Client: The target is a GNAT family acetyltransferase from Bacillota, possibly just one domain of it: MIERVLPFQFIKKSPLYGSYQGMNYRVTEMKGQLEVCTFPGPFAFWHTPEEKKTYQYFDYTEEGYEQAIQYLNEAWEAKDWR

The starting nanobody, numbered sequentially along its chain, is: QVQLVESGGGLVQAGGSLRLSCAASGRTFSINLMGWFRQAQGKEREFVATIDTRDGDTYYTNSVKGRFTISRDDATNTVYLQMNSLKPEDTAIYYCAAWELPDEDSPYVSTLYVYWGQGTQVTVSS

Co-folded model of the target and the binder:
Amino acid sequence: MIERVLPFQFIKKSPLYGSYQGMNYRVTEMKGQLEVCTFPGPFAFWHTPEEKKTYQYFDYTEEGYEQAIQYLNEAWEAKDWR
Amino acid sequence: QVQLVESGGGLVQAGGSLRLSCAASGRTFSINLMGWFRQAQGKEREFVATIDTRDGDTYYTNSVKGRFTISRDDATNTVYLQMNSLKPEDTAIYYCAAWELPDEDSPYVSTLYVYWGQGTQVTVSS
Repeated sequence: MIERVLPFQFIKKSPLYGSYQGMNYRVTEMKGQLEVCTFPGPFAFWHTPEEKKTYQYFDYTEEGYEQAIQYLNEAWEAKDWR
Repeated sequence: QVQLVESGGGLVQAGGSLRLSCAASGRTFSINLMGWFRQAQGKEREFVATIDTRDGDTYYTNSVKGRFTISRDDATNTVYLQMNSLKPEDTAIYYCAAWELPDEDSPYVSTLYVYWGQGTQVTVSS
């Protein structure tokens, strides 16, 4: 399970880059929203082709951050990333 | 690996103060953020405070702002939580945490990793 281990306030300062069992992700502030990107390995976000990236957006709030974490778990369960 | 050892917990009367310590050892050069969480009985673990080990920026949960201060001693890789004006609702197990942030220069995926201490009990009596 992907858990919320960074406080929301850190997202404003720095993007969250993480991985869970083959699914890589970036959570960052973008134009006043939380942008969540999922992508396959083995390359880092900036070295992964855009066509392999899937984006989703949430409100830039504590609630939106919780929804983003829930979305990441749902996205991992939705296909075989391993 | 990084090991975290908390100390300084105990029993204190409401209005009192405690100072928690968290000593980090091992491969600590890659630790970019350190902080504290707490877990009261029957509740989920909650964020308390963090300090960025590179620039010293601090963040606090609202319920502790003005009462708690996080600080770091770079020479000893030790983080402190000074807790003043303690209230019964501050009673919890306090966990130290350390974050190893991804390597931004790598062309390959690099992940956030979190190390946890064993916890130290803080009990505030009324």

Consultant: All structures and effects on binding discussed here come from computation rather than measurement.

Client: What happens with alanine in place of Leu112, in the binder's CDR3?

Consultant: Predicted affinity is about the same, so the parent stays. Leucine rests against the target's Leu6 and Leu16 and shares a backbone hydrogen bond with Tyr17. Alanine keeps no lasting contact, and the binder's Trp99 lets go of target Val5. The contacts don't explain why these losses are tolerated.

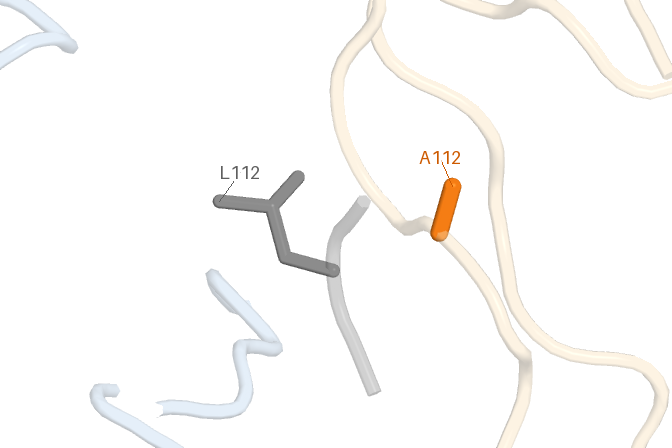
Alanine (orange) in place of Leu112 (gray), with the old binder overlaid on the new pose and no target residue, otherwise blue, near enough to draw. Throughout, dashed lines are the polar contacts of just the one model drawn; the text goes by what most predictions agree on, which may be fewer bonds.

Client: And asparagine in place of Asp57, in CDR2?

Consultant: That variant is predicted to bind more weakly and is dropped. Asp57 forms a salt bridge with the target's Lys13. Asparagine is similar in shape but neutral, so charge probably matters, although the variant has no reliable pose to confirm it.

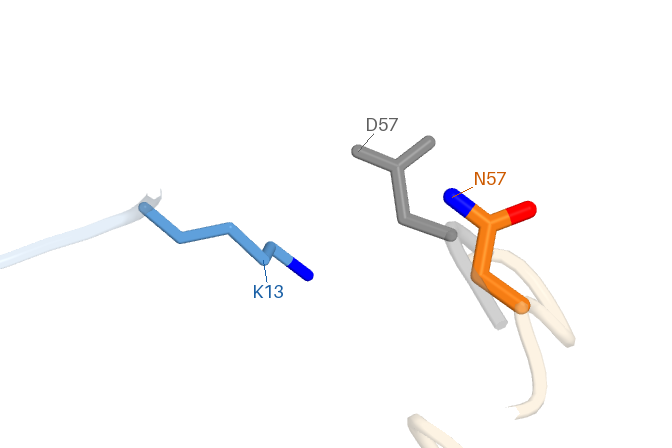
Asparagine in place of Asp57, with target Lys13.

Client: How about methionine in place of Leu112?

Consultant: Predicted binding hardly changes, and leucine stays. Methionine keeps the contact with target Leu6 and the backbone bond to Tyr17, but not the contact with Leu16. The binder's Thr111 now leans on Tyr17.

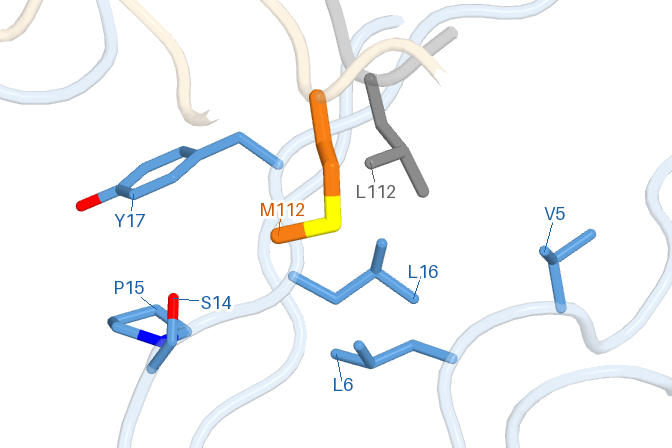
Methionine in place of Leu112, among target residues including Leu6, Leu16 and Tyr17.

Client: What does glutamine in place of Asp52 do?

Consultant: It is predicted to weaken binding, so it is set aside. This CDR2 aspartate also pairs with the target's Lys13, and a longer, uncharged amide cannot form a salt bridge. Where the variant sits on the target is uncertain.

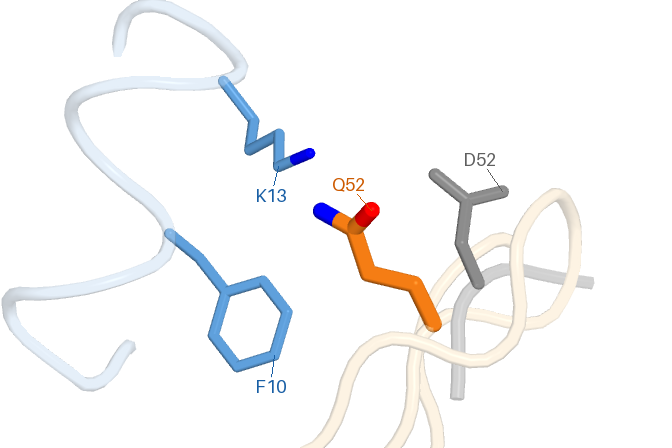
Glutamine in place of Asp52, with target Phe10 and Lys13.

Client: And threonine in place of Ser106, in CDR3?

Consultant: Predicted affinity is essentially level, and the parent stands. Serine only grazes the target's Ala44, and threonine brushes Ala44 and His47. At the fringe of the interface, an extra methyl group seems to have little to grip.

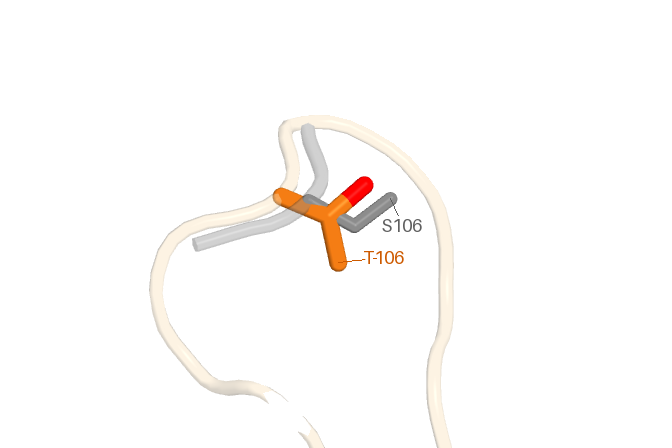
Threonine in place of Ser106, with no target residue close enough to draw.

Client: What about glutamine in place of Leu112?

Consultant: The variant is predicted to bind about as tightly and isn't adopted. Glutamine preserves leucine's contacts and adds target Phe10, while the binder's Trp99 loses its hold on Val5. With small, hydrophobic and polar replacements all tolerated, this side chain appears to decide little.

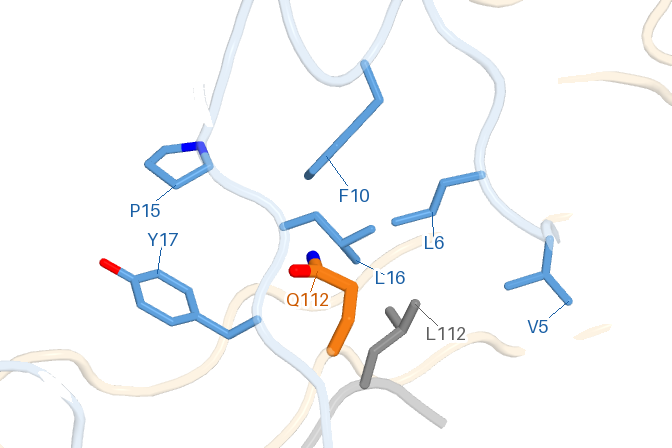
Glutamine in place of Leu112, among target residues including Leu6, Phe10, Leu16 and Tyr17.

Client: How does serine in place of Pro102 fare?

Consultant: Predicted affinity is lower, so proline stays. Its ring lies against the target's Tyr17 and restricts the CDR3 backbone. Serine may give up both packing and rigidity, but its pose is too uncertain to tell.

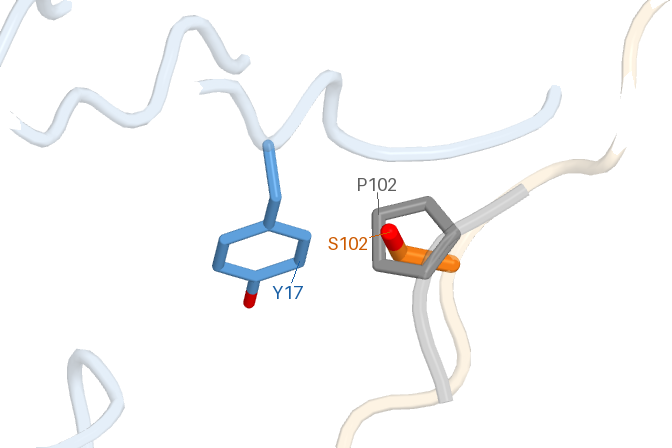
Serine in place of Pro102, with target Tyr17.

Client: And serine in place of Asp52?

Consultant: This substitution is predicted to weaken binding and is discarded. No dependable pose emerges. Short serine and long glutamine both lack a negative charge, which suggests that the salt bridge to target Lys13 is what counts.

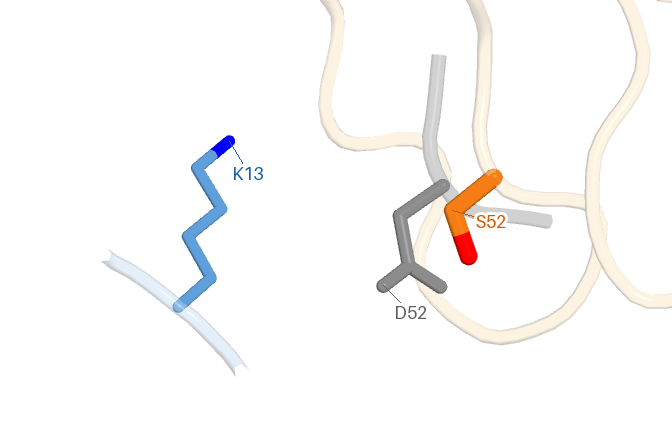
Serine in place of Asp52, with target Lys13.

Client: What about arginine in place of Tyr59, in CDR2?

Consultant: The variant is predicted to bind more weakly, leaving the parent unchanged. Tyrosine lies against the target's Gln9. Arginine removes the aromatic ring and brings positive charge near Lys13; either could hurt, and there is no trustworthy pose to decide between them.

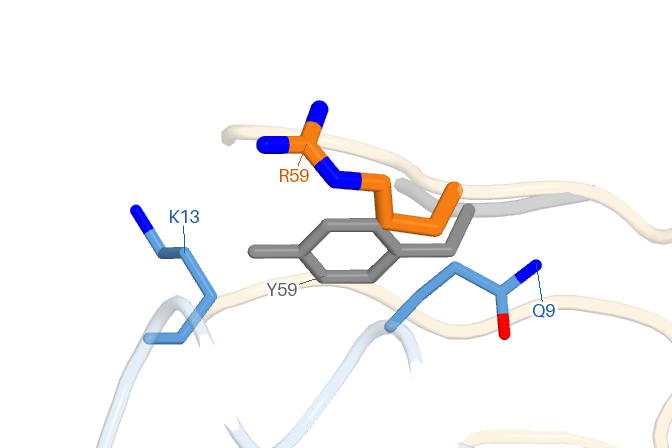
Arginine in place of Tyr59, with target Gln9 and Lys13.

Client: And tryptophan in place of Leu33, in CDR1?

Consultant: Predicted affinity is little changed, so leucine remains. It only skims target Leu6, whereas tryptophan presses on Phe10 and Lys13, and the pose shifts. The binder's Trp99 trades Val5 for Phe10, its Leu101 loses Phe10, and its Glu104 meets Trp46. Binder Glu44 also approaches the like-charged target Glu3. Gains and losses seem to cancel.

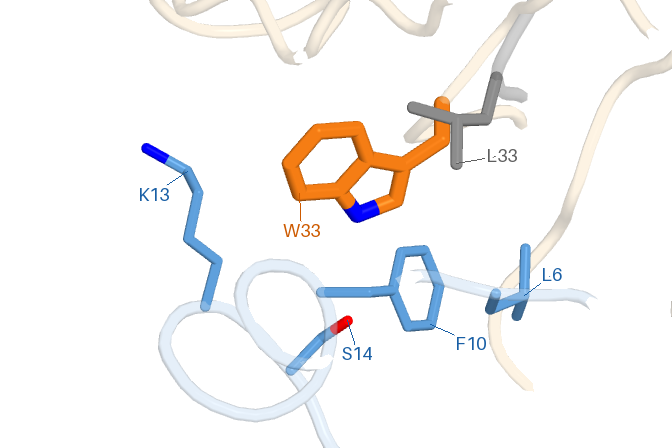
Tryptophan in place of Leu33, with target Leu6, Phe10, Lys13 and Ser14.

Client: What does glycine in place of Asp55, in CDR2, do?

Consultant: It is predicted to weaken binding and isn't kept. Asp55 is another salt-bridge partner of the target's Lys13, and glycine has no side chain to offer it. The variant's placement is unresolved.

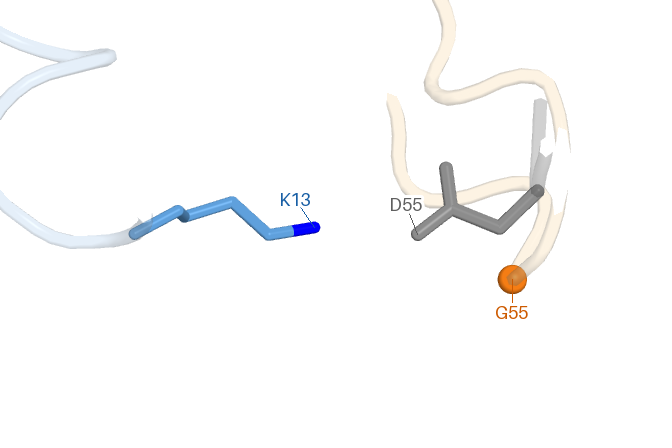
Glycine in place of Asp55, with target Lys13.

Client: And asparagine in place of Asp55?

Consultant: Predicted affinity is lower here too, and aspartate stays. The pose is again doubtful, but matching aspartate's size and polarity is apparently not enough beside target Lys13.

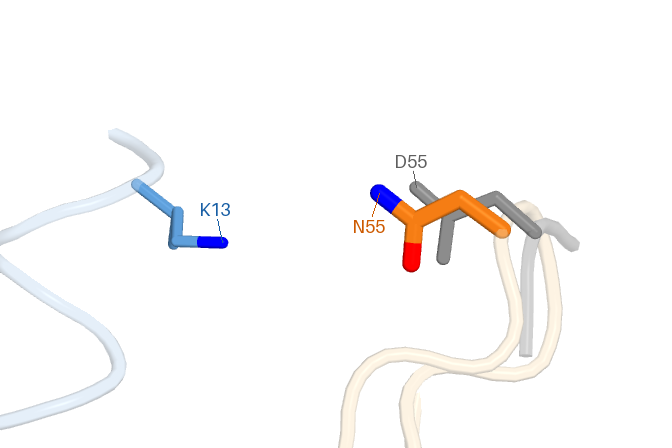
Asparagine in place of Asp55, with target Lys13.

Client: How about alanine in place of Asp55?

Consultant: That variant is also predicted to bind more weakly and is dropped, with no convincing pose. Glycine, asparagine and alanine all remove the charge facing target Lys13, the likeliest common cause.

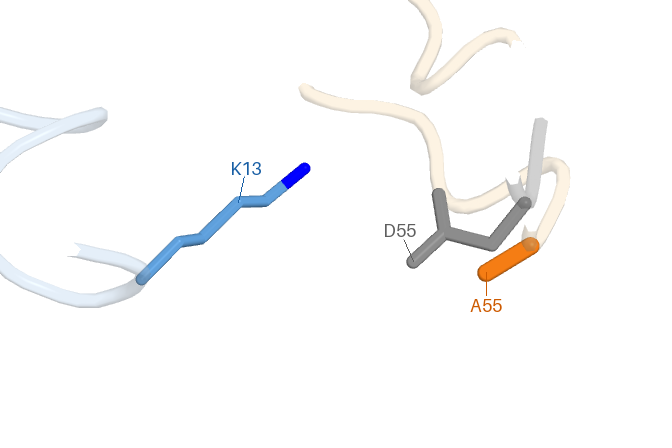
Alanine in place of Asp55, with target Lys13.

Client: What happens with asparagine in place of Pro107, in CDR3?

Consultant: It is predicted to strengthen binding, and this variant becomes the parent. Proline rests on the target's His47 and shares a backbone hydrogen bond with Ala44. Asparagine keeps that bond and hydrogen-bonds to His47, so a polar side chain may suit this spot. Elsewhere, binder Tyr59 gains target Phe10, binder Val109 loses its packing against Pro42, and binder Arg54 nears the like-charged Lys13.

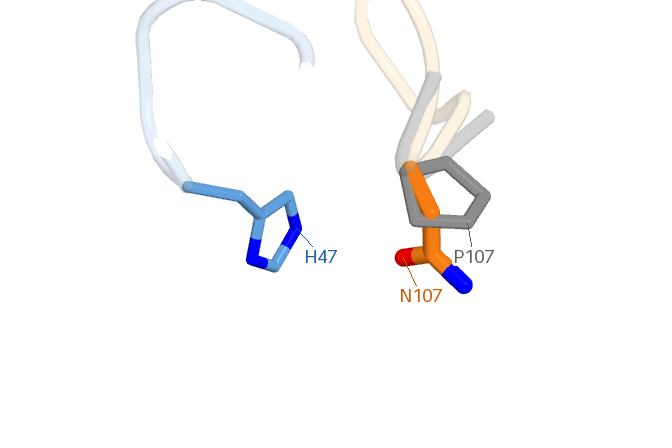
Asparagine in place of Pro107, with target His47.

Client: On that parent, what about tyrosine in place of Trp99, in CDR3?

Consultant: Predicted affinity is lower, so tryptophan stays. It hydrogen-bonds to the backbone of target Val5 and lies against Pro7. Tyrosine instead meets Leu6 and Leu16 and bonds to the Tyr17 backbone, while binder Thr111 loses Gly18 and Ser19. Binder Arg54 gains a hydrogen bond to Ser14, and binder Val109 gains Phe39 and Pro42, but these evidently don't compensate.

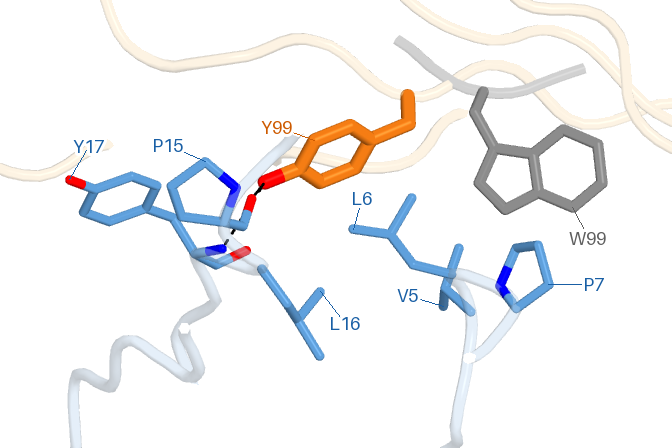
Tyrosine in place of Trp99, among target residues including Val5, Leu6, Pro7, Leu16 and Tyr17.

Client: And arginine in place of Tyr108, also in CDR3?

Consultant: The variant is predicted to bind more weakly and is set aside. Tyrosine covers the target's Pro42 and Phe43, while arginine retains only Pro42. A flat ring probably fits this nonpolar patch better than a flexible, charged chain.

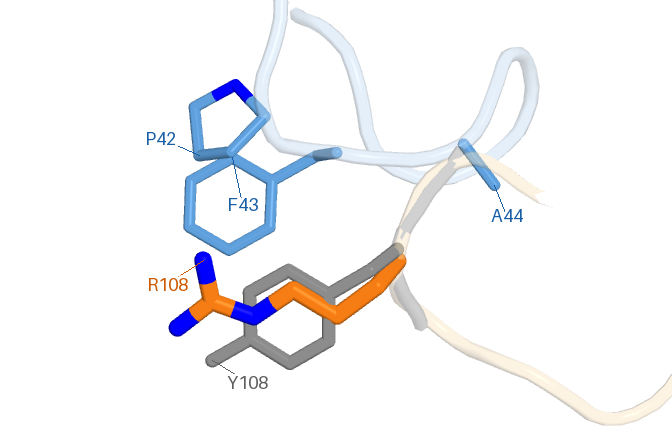
Arginine in place of Tyr108, with target Pro42, Phe43 and Ala44.

Client: How does glutamate in place of Asn107 fare?

Consultant: It is predicted to bind more tightly and becomes the new parent. The backbone bond to target Ala44 persists, and the longer side chain trades the His47 hydrogen bond for packing against Phe43 and His47. That hydrogen bond is therefore not essential to the predicted gain. Both replacements for proline are polar and free the backbone, and either feature might help.

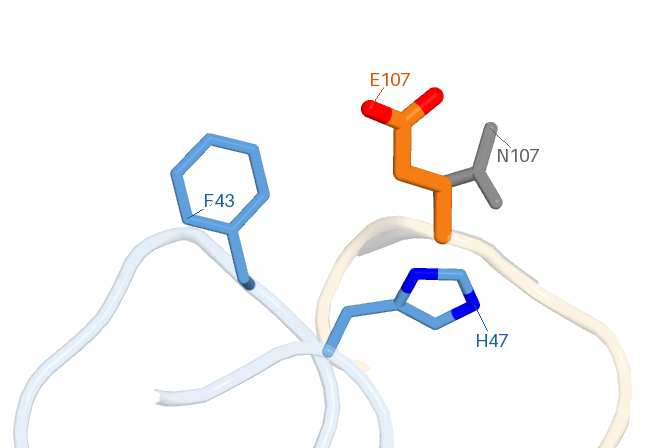
Glutamate in place of Asn107, with target Phe43 and His47.

Client: And phenylalanine in place of Leu101, in CDR3?

Consultant: Predicted affinity is higher, and the substitution is kept. Leucine touches only the target's Phe10, whereas the larger ring reaches Leu6 and Ser14 as well, plausibly filling this largely hydrophobic site more completely. The binder's Asp52 also comes to rest against Phe10.

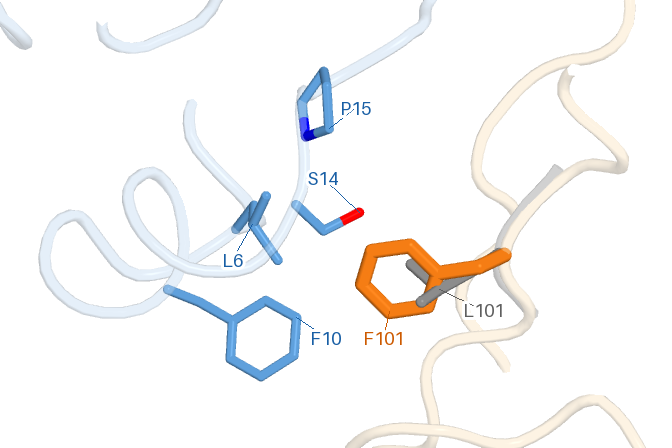
Phenylalanine in place of Leu101, with target Leu6, Phe10, Ser14 and Pro15.

Client: Which design is best overall?

Consultant: The one with phenylalanine in place of Leu101 and glutamate in place of Pro107. It is predicted to bind far more tightly than the starting nanobody, and its interface is modelled with confidence.

Its sequence is: QVQLVESGGGLVQAGGSLRLSCAASGRTFSINLMGWFRQAQGKEREFVATIDTRDGDTYYTNSVKGRFTISRDDATNTVYLQMNSLKPEDTAIYYCAAWEFPDEDSEYVSTLYVYWGQGTQVTVSS

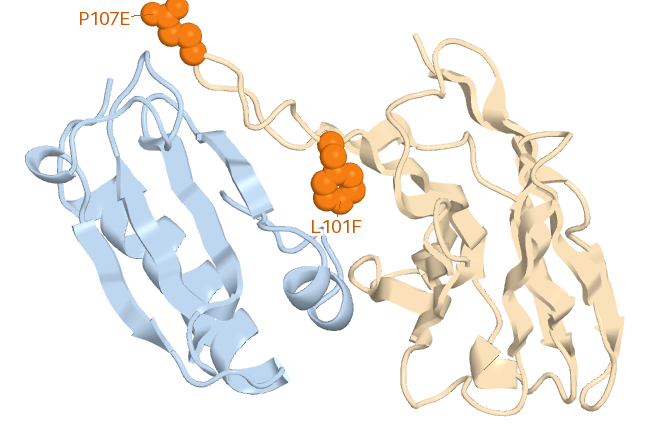
The whole final complex, with the target pale blue, the binder pale orange and side chains that differ from the start as orange spheres.

Client: So what does this target want from a binder?

Consultant: The predictions favor negative charge around the target's Lys13, supplied by binder Asp52, Asp55 and Asp57. They also favor rings in CDR3: Trp99 against target Val5 and Pro7, Phe101 against Leu6 and Phe10, Pro102 against Tyr17, and Tyr108 against Pro42 and Phe43. At binder position 107 they prefer a polar side chain to proline, with glutamate the best of those tried.

Backbone hydrogen bonds from binder positions 107, 109 and 112 to target Ala44, Pro42 and Tyr17 help seat the loop in the model. The side chain at 112 is forgiving, and added bulk at 33 or 106 brings no predicted gain.

The predictions argue against neutralizing any of those aspartates, putting arginine in place of Tyr59 or Tyr108, or using tyrosine in place of Trp99 or serine in place of Pro102.